Biochemist: How does a binder grip a surface where tyrosine rings and greasy side chains lie among lysines and acids? That is the problem at this site on the POLO box domain of the human kinase PLK1, and our binder is a nanobody.

The target sequence is: WVSKWVDYSDKYGLGYQLCDNSVGVLFNDSTRLILYNDGDSLQYIERDGTESYLTVSSHPNSLMKKITLLKYFRNYMSE

The starting nanobody is: EVQLVESGGGVVQPGRSLRLSCAASGFSIEFYEMHWVRQAPGKGLEWIGNIGILGKTDYNPSLKSLVTISRDDSTNTLYLQMNSLRAEDTAIYYCARANGIRPPGSGDFDYWGKGTLVTVSS

Predicted starting complex, target first:
């Protein structure tokens, strides 16, 4: 279940942290990015539900902004 | 080396418009919240606004109707468009890079430019 969340929907979306310390962002374009508690494994979910599995160290260039934002949300929630 | 260099300042008549530029090097502005801040002679810093990583802007409510922030990621350049300039807009204008994402007005900036002077005089 969700242990923390932050609403930045004015600009980016909703950030959340689960009780297992995984983090996610529901972006304003209805896509979702999830970082697992290993700190590296990522799941990207497109608007139509298509799932992609990748890592922080190995990802498509098109996701660089969203991965950067997820890291910023995680840092903000860990304060 | 991170650098921010503002340009486009100068003397302008009241009622005119002016566009300032901020050339960034050492990082890609598309991955940071970028801000404009100004300091009038003998005054403190005044936040003008920002542009977020996904392109949304946020402005100081007192300046919102007079300014527009934009950026060109391909040239790594941040812009400030100012309209209907008044004598009270005379200031040194700085661009600044935010340290992460923060609520508007938090003021956590890790790099600043040296500023460009705008003088509004009749």
């Amino acid at each position: 279940w969700v242990s923390k969340w932050v609403d930045y929907s004015d600009k980016y979306g909703l950030g959340y942290q689960l009780c297992d310390n995984s983090v996610g962002v529901l972006f304003n374009d209805s896509t979702r990015l999830i970082l697992y508690n290993d700190g590296d494994s990522l799941q990207y979910i497109e608007r139509d539900g298509t799932e992609s599995y990748l890592t922080v160290s190995s990802h498509p260039n098109s996701l660089m902004k969203k991965i950067t934002l997820l890291k910023y949300f995680r840092n903000y929630m860990s304060e | 080396e991170v650098q921010l260099v503002e340009s486009g300042g100068g003397v302008v008549q009241p009622g005119r418009s002016l566009r300032l530029s901020c050339a960034a090097s050492g990082f890609s502005i598309e991955f940071y919240e970028m801000h404009w801040v100004r300091q009038a002679p003998g005054k403190g810093l005044e936040w003008i606004g920002n542009i977020g990583i996904l392109g949304k802007t946020d402005y100081n409510p007192s300046l919102k109707s007079l300014v527009t922030i934009s950026r060109d990621d391909s040239t790594n350049t941040l812009y400030l468009q100012m309209n209907s300039l008044r004598a009270e807009d005379t200031a040194i204008y700085y661009c600044a890079r935010a340290n992460g994402i923060r609520p508007p007005g938090s003021g956590d900036f890790d790099y600043w430019g040296k500023g460009t002077l705008v003088t509004v005089s009749s």

Structural biologist: Structures and binding outcomes alike are computer predictions from a model's assessment of the interface, not measurements. Numbering runs sequentially along each chain, without an antibody scheme. Each round is built on and compared with the best design so far, called the reference.

Biochemist: What comes of p.Ile53Leu/p.Asp58Ser, both in CDR2?

Structural biologist: Predicted affinity is about the same, so the starting design remains the reference. Binder Leu53 keeps isoleucine's contacts with target Tyr12, Leu69 and Tyr72, shifts its packing from Lys65 to Thr68, and adds a backbone hydrogen bond to Lys65. Binder Ser58 removes a negative charge near target Asp10 and hydrogen-bonds to Lys11. Losses may offset this: binder Glu33 no longer bonds to target Tyr8, and binder Arg102 leaves target Tyr76.

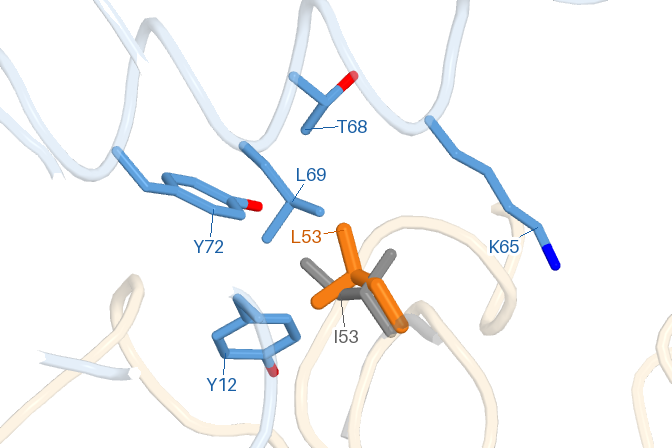
The p.Ile53Leu change, old side chain gray and new orange, with target Tyr12, Lys65, Thr68, Leu69 and Tyr72 in blue. Only one of the repeated predictions is pictured each time, with dashes for its possible hydrogen bonds; some don't hold up in repeat predictions, and the text doesn't count them.

Biochemist: And p.Lys56Asn, in the same loop?

Structural biologist: It is predicted to be harmless, but brings no gain and is not kept. Like the lysine, asparagine lies against target Lys11, and it adds a hydrogen bond to that residue's backbone. Binder Glu33 gains a salt bridge to target Lys11, while binder Leu54 loses contact with target Lys65.

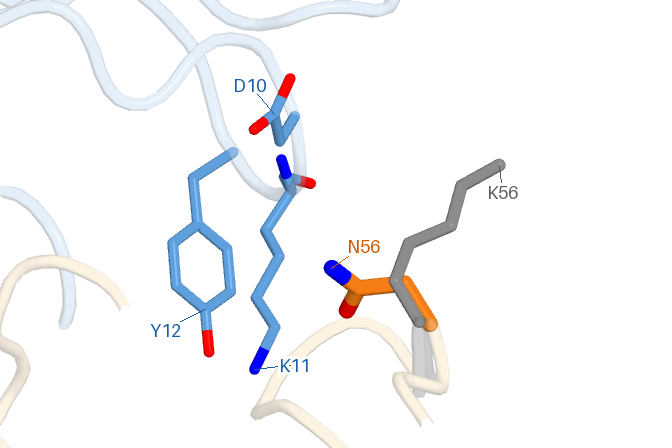
The p.Lys56Asn change beside target Asp10, Lys11 and Tyr12.

Biochemist: What if that side chain goes altogether, with p.Lys56Gly?

Structural biologist: That is predicted to be tolerated, leaving the reference in place. Glycine only grazes target Lys11, and binder Asp58 now rests against it. The lysine at binder position 56 seems dispensable.

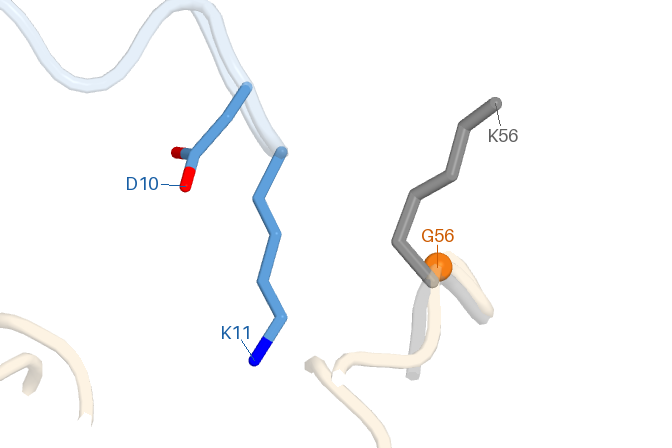
The p.Lys56Gly change beside target Asp10 and Lys11.

Biochemist: How does p.Phe31Glu/p.Leu54Asp fare, across CDR1 and CDR2?

Structural biologist: The pair is predicted to be severely damaging and is dropped. In the reference, binder Phe31 covers target Met64, Lys65 and Thr68, while binder Leu54 sits against target Tyr12, Lys65 and Leu69. The variant cannot be placed reliably. Acids might seem suited to a nearby lysine, but its long hydrocarbon stem and its neighbors probably favor nonpolar partners. Neither change can be blamed alone.

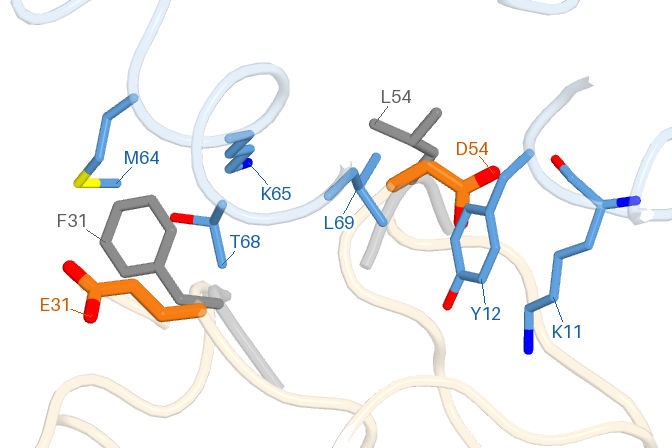
The p.Phe31Glu/p.Leu54Asp changes with target Lys11, Tyr12, Met64, Lys65, Thr68 and Leu69.

Biochemist: What about p.Ala98Ser in CDR3?

Structural biologist: Predicted affinity is essentially unchanged, and alanine stays. Neither residue makes lasting contact with the target. Elsewhere, binder Asp58 meets target Lys11 and binder Ile101 meets target Leu69, without evident benefit.

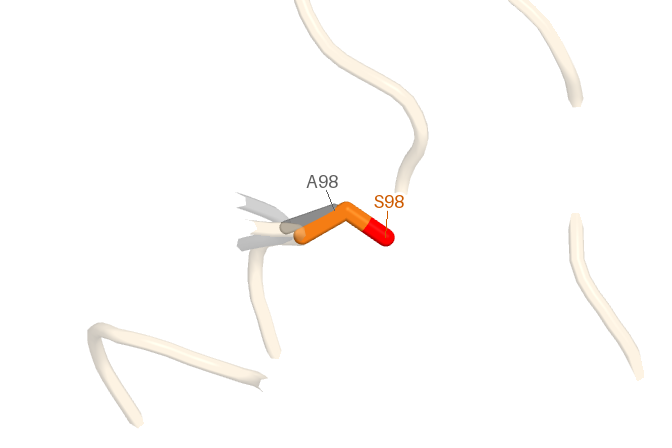
The p.Ala98Ser change, with no target residue near enough to draw.

Biochemist: Further along CDR3, what does p.Ile101Val do?

Structural biologist: It is predicted to be harmless, though it is not adopted. Binder Ile101 nestles among target Tyr8, Tyr12, Tyr72 and Phe73. Valine, one carbon smaller, loses Phe73 but makes a backbone hydrogen bond to Tyr8. Binder Pro103 and Pro104 gain packing on target Tyr8 and Asp10, respectively. Against that, binder Glu33 and Arg102 lose their bonds to target Tyr8, and binder Asp73 loses its salt bridge to target Lys65.

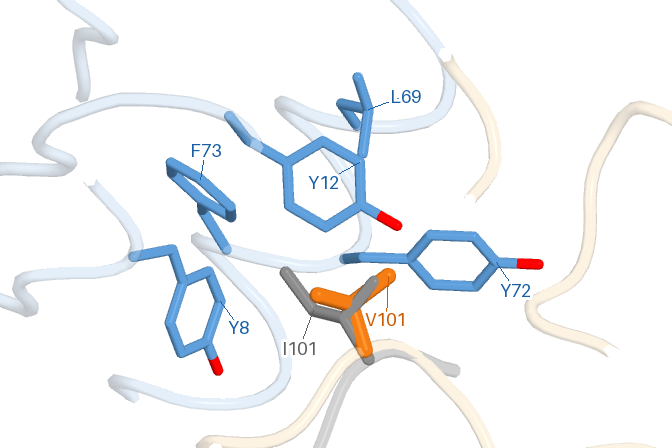
The p.Ile101Val change among target Tyr8, Tyr12, Leu69, Tyr72 and Phe73.

Biochemist: How about p.Ile53Leu/p.Gly105Pro, in CDR2 and CDR3?

Structural biologist: Predicted affinity is higher, and this becomes the reference. Binder Leu53 again reaches target Thr68 and adds the backbone bond to Lys65. Binder position 105 has no stable target contact either way, but binder Pro103 gains packing on target Val6 and Tyr8. Binder Glu33 also settles against that tyrosine, while binder Arg102 loses its backbone bond to it. Proline may stiffen CDR3 usefully, though no round isolates either change.

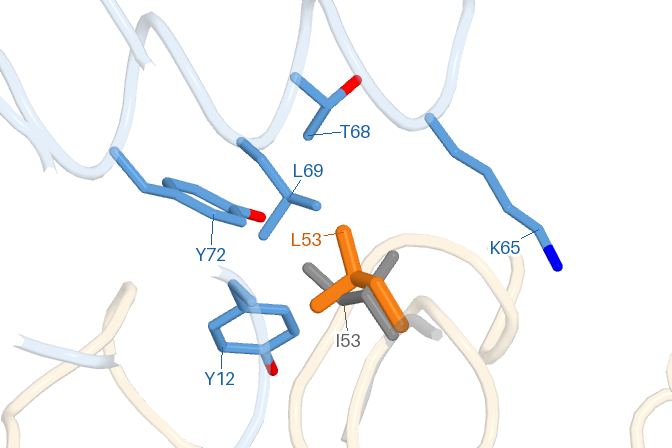
The p.Ile53Leu change with target Tyr12, Lys65, Thr68, Leu69 and Tyr72.

Biochemist: What follows from p.Glu33Leu in CDR1?

Structural biologist: Predicted affinity is far lower, so glutamate stays. Binder Glu33 hydrogen-bonds to target Tyr8 and Tyr12 and lies against both. The leucine variant has no trustworthy bound arrangement. A carboxylate can accept hydrogen bonds from tyrosine hydroxyls and a leucine side chain cannot, which plausibly explains the loss.

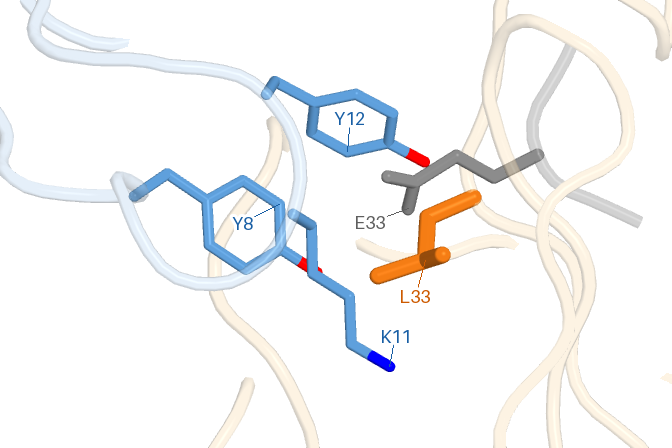
The p.Glu33Leu change near target Tyr8, Lys11 and Tyr12.

Biochemist: And p.Pro104Tyr in CDR3?

Structural biologist: This is predicted to be advantageous and is carried forward. The proline lay against target Tyr8, whereas the tyrosine meets target Tyr76, and binder Arg102 recovers its backbone bond to target Tyr8. The benefit could come from the new ring contact or from freeing the backbone of proline's constraint.

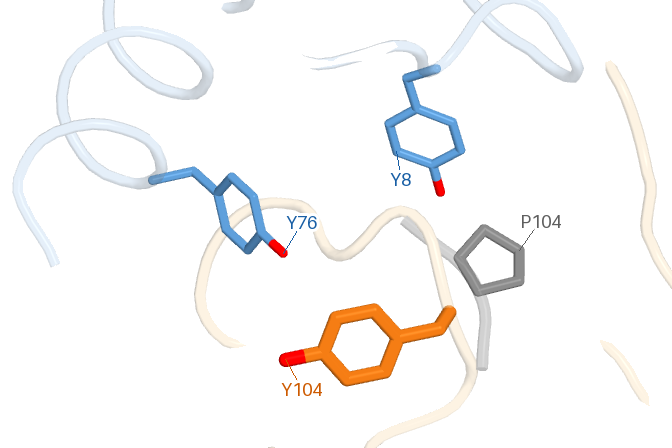
The p.Pro104Tyr change with target Tyr8 and Tyr76.

Biochemist: Back in CDR1, what happens with p.Tyr32Ala?

Structural biologist: Predicted affinity is probably lower, and the change is left behind. Binder Tyr32 only brushes target Tyr72, and alanine makes no consistent contact. Binder Glu30 loses its salt bridge to target Lys65, although binder Lys56 and Asp58 gain polar contacts with target Lys11. The ring may help support CDR1.

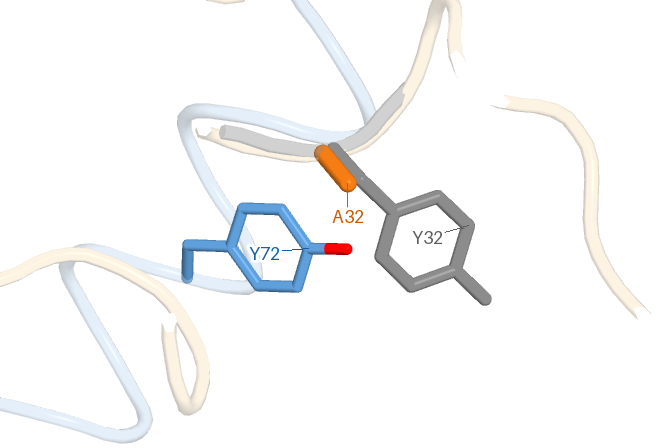
The p.Tyr32Ala change near target Tyr72.

Biochemist: What of p.Phe109Tyr, toward the end of CDR3?

Structural biologist: It is predicted to be helpful and joins the reference. Neither ring steadily touches the target, so the contacts do not explain this result. An effect of the added hydroxyl within the nanobody is possible, but speculative.

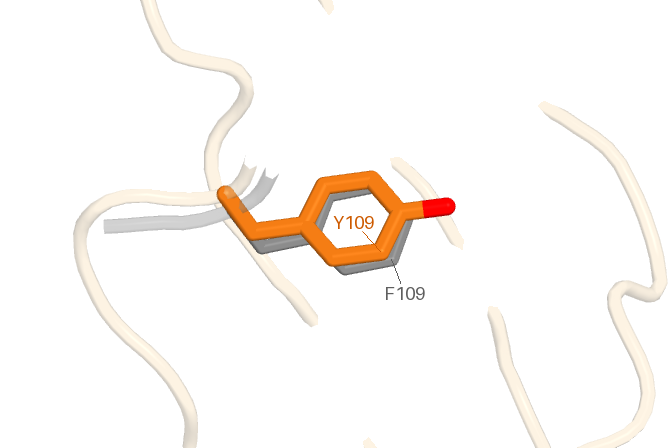
The p.Phe109Tyr change, with no target residue close enough to show.

Biochemist: How does p.Ile101Val fare on this reference?

Structural biologist: Here it is predicted to be harmful, and isoleucine stays. Valine again loses target Phe73, now without the new backbone bond or proline contacts. Binder Glu33 also loses packing on target Tyr8, and binder Arg102 on target Tyr76. The earlier tolerance may have depended on adjustments that the altered CDR3 no longer makes.

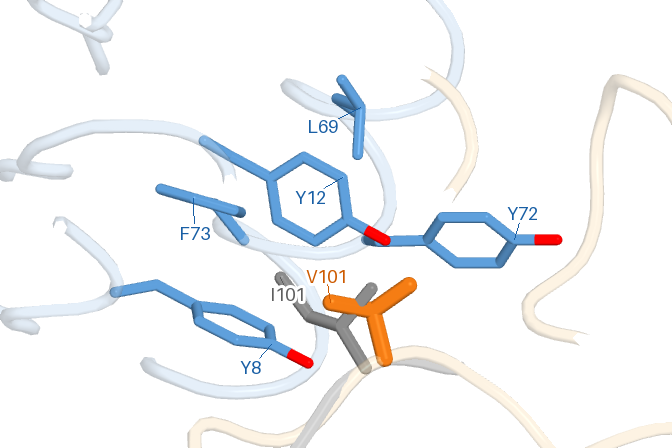
The p.Ile101Val change with target Tyr8, Tyr12, Leu69, Tyr72 and Phe73.

Biochemist: And p.Glu33Leu on this reference?

Structural biologist: Once more it is predicted to be highly damaging and is discarded. No dependable complex emerges. Binder Glu33's hydrogen bonds to target Tyr8 and Tyr12 appear to matter in both backgrounds.

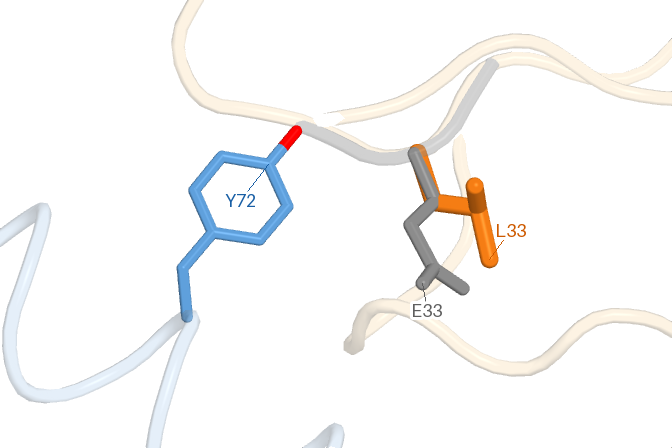
The p.Glu33Leu change, with the old binder laid onto the new pose and target Tyr72 drawn.

Biochemist: What does p.Tyr104Phe do in CDR3?

Structural biologist: Predicted affinity holds about level, and tyrosine is retained. In this background either ring only skims target Tyr76, so the hydroxyl seems unnecessary. Binder Asp73 loses its salt bridge to target Lys65, and binder Ile101 its packing on target Tyr12, at no apparent cost.

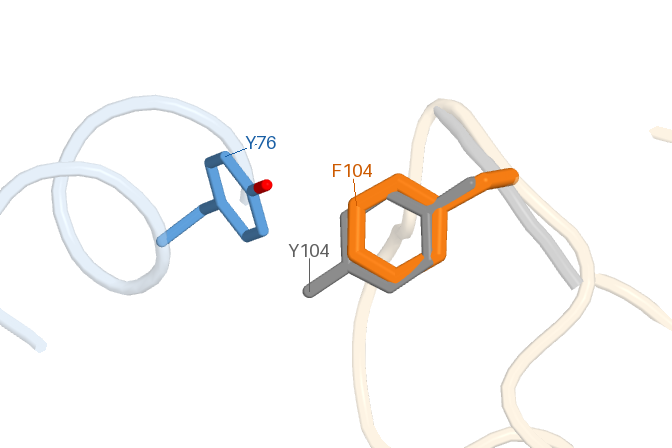
The p.Tyr104Phe change beside target Tyr76.

Biochemist: How about p.Gly52Glu in CDR2?

Structural biologist: It is predicted to be very harmful, so glycine remains. Binder Gly52 lightly touches target Lys11 and Tyr12, and the variant's placement is too uncertain to read. Glutamate could in principle pair with the lysine, but there may be no room for it, or the loop may need glycine's backbone freedom.

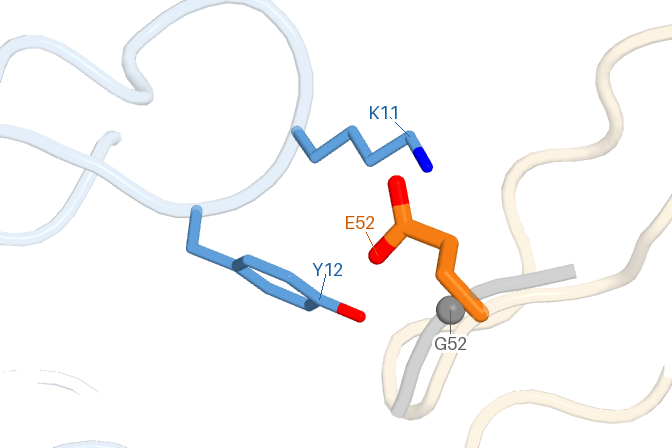
The p.Gly52Glu change near target Lys11 and Tyr12.

Biochemist: What comes of p.Tyr32His in CDR1?

Structural biologist: Predicted affinity is higher, making this the reference. Histidine grazes target Tyr72 as tyrosine did, and binder Asp73 loses its salt bridge to target Lys65, so the contacts offer no explanation. Taken with the alanine result, it may mean that this position prefers a ring, with the smaller one fitting better.

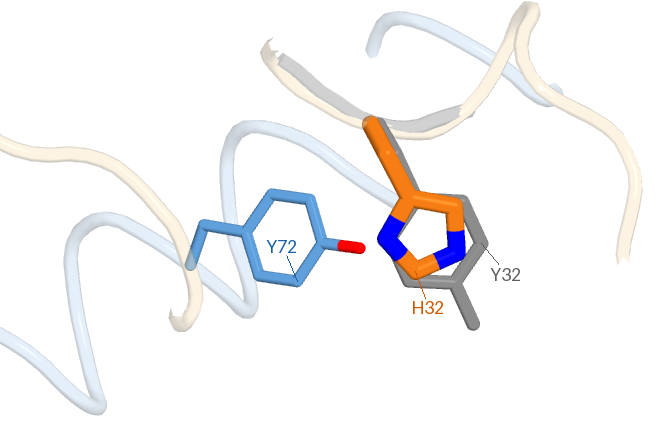
The p.Tyr32His change near target Tyr72.

Biochemist: And p.Asn50Tyr in CDR2?

Structural biologist: Much lower predicted affinity rules it out. Binder Asn50 hydrogen-bonds to target Lys11, whereas tyrosine merely leans on it. Binder Glu33 gives up target Tyr8 and forms a salt bridge with Lys11, and binder Phe31 loses its backbone bond to target Tyr72. The bulky ring probably disrupts a polar network that the new salt bridge cannot replace.

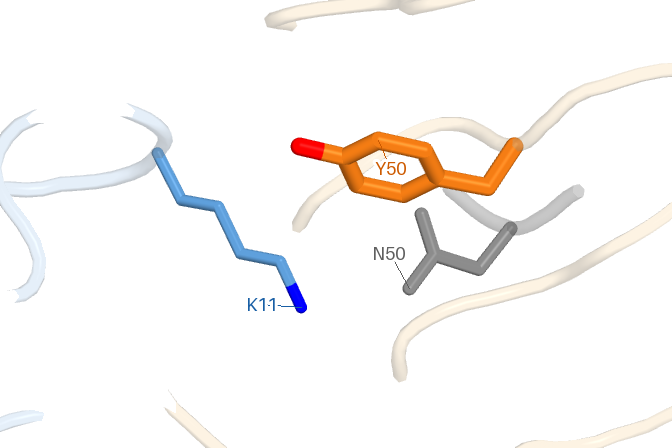
The p.Asn50Tyr change beside target Lys11.

Biochemist: What happens with p.Gly100Ile/p.Pro103Met in CDR3?

Structural biologist: Together they are predicted to be strongly damaging and are not kept. Binder Gly100 only brushed target Tyr72, and isoleucine now rests on target Tyr76. Methionine, however, loses all of binder Pro103's packing on target Val6, Tyr8 and Tyr76. Binder Arg102 gains contacts with target Asp7 and Tyr8, while binder Glu33 pairs with target Lys11, losing Tyr8 and its packing on Tyr12. The loop seems to rearrange, and the two changes cannot be separated.

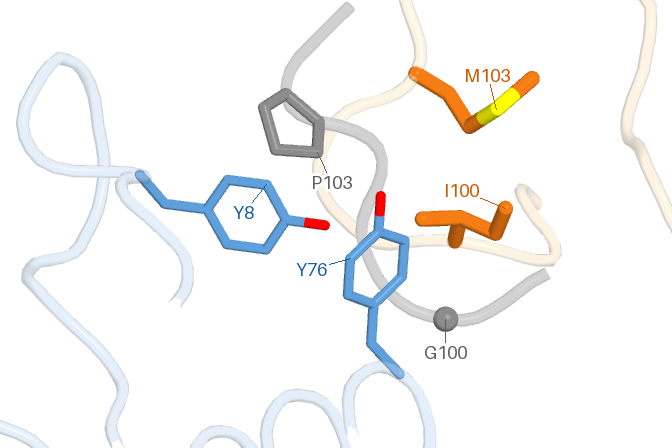
The p.Gly100Ile/p.Pro103Met changes, with the old binder laid onto the new pose and target Tyr8 and Tyr76 drawn.

Biochemist: Which design comes out best overall?

Structural biologist: The one carrying p.Tyr32His/p.Ile53Leu/p.Pro104Tyr/p.Gly105Pro/p.Phe109Tyr. Its predicted affinity is far higher than the starting design's, and its interface is modelled with confidence.

Its sequence is: EVQLVESGGGVVQPGRSLRLSCAASGFSIEFHEMHWVRQAPGKGLEWIGNIGLLGKTDYNPSLKSLVTISRDDSTNTLYLQMNSLRAEDTAIYYCARANGIRPYPSGDYDYWGKGTLVTVSS

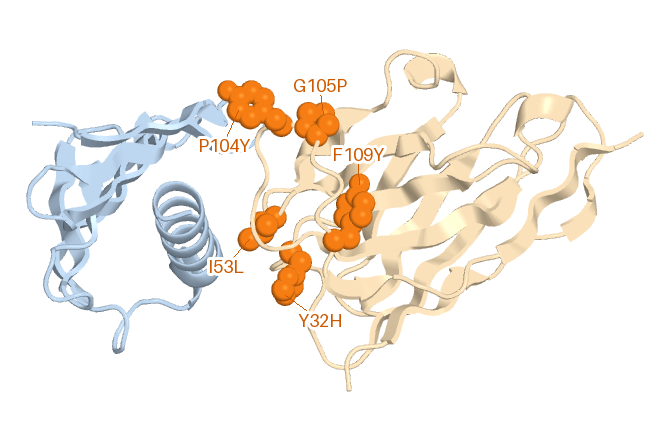
The whole final complex, target pale blue and binder pale orange, with side chains that differ from the start as orange spheres.

Biochemist: So what does this target want from a binder?

Structural biologist: The predictions favor nonpolar packing around a precise polar anchor. Binder Phe31, Leu53 and Leu54 cover the target's helical face around Lys65, Thr68 and Leu69. Binder Ile101 reaches into the target's aromatic cluster as far as Phe73, and binder Pro103 lies against target Val6, Tyr8 and Tyr76. The anchor is binder Glu33, bonded to target Tyr8 and Tyr12, with the binder's small, polar Asn50 holding target Lys11. Binder Glu30 and Arg102 add salt bridges to target Lys65 and Glu79, respectively.

Among binder positions with little direct contact, the predictions favor histidine at 32, an aromatic ring at 104, tyrosine at 109 and, alongside Leu53, proline at 105, while position 56 is permissive. They disfavor leucine at 33, bulk at 50, glutamate at 52, acids at 31 and 54 together, larger residues at 100 and 103 together, and trimming Ile101 once CDR3 has been reshaped.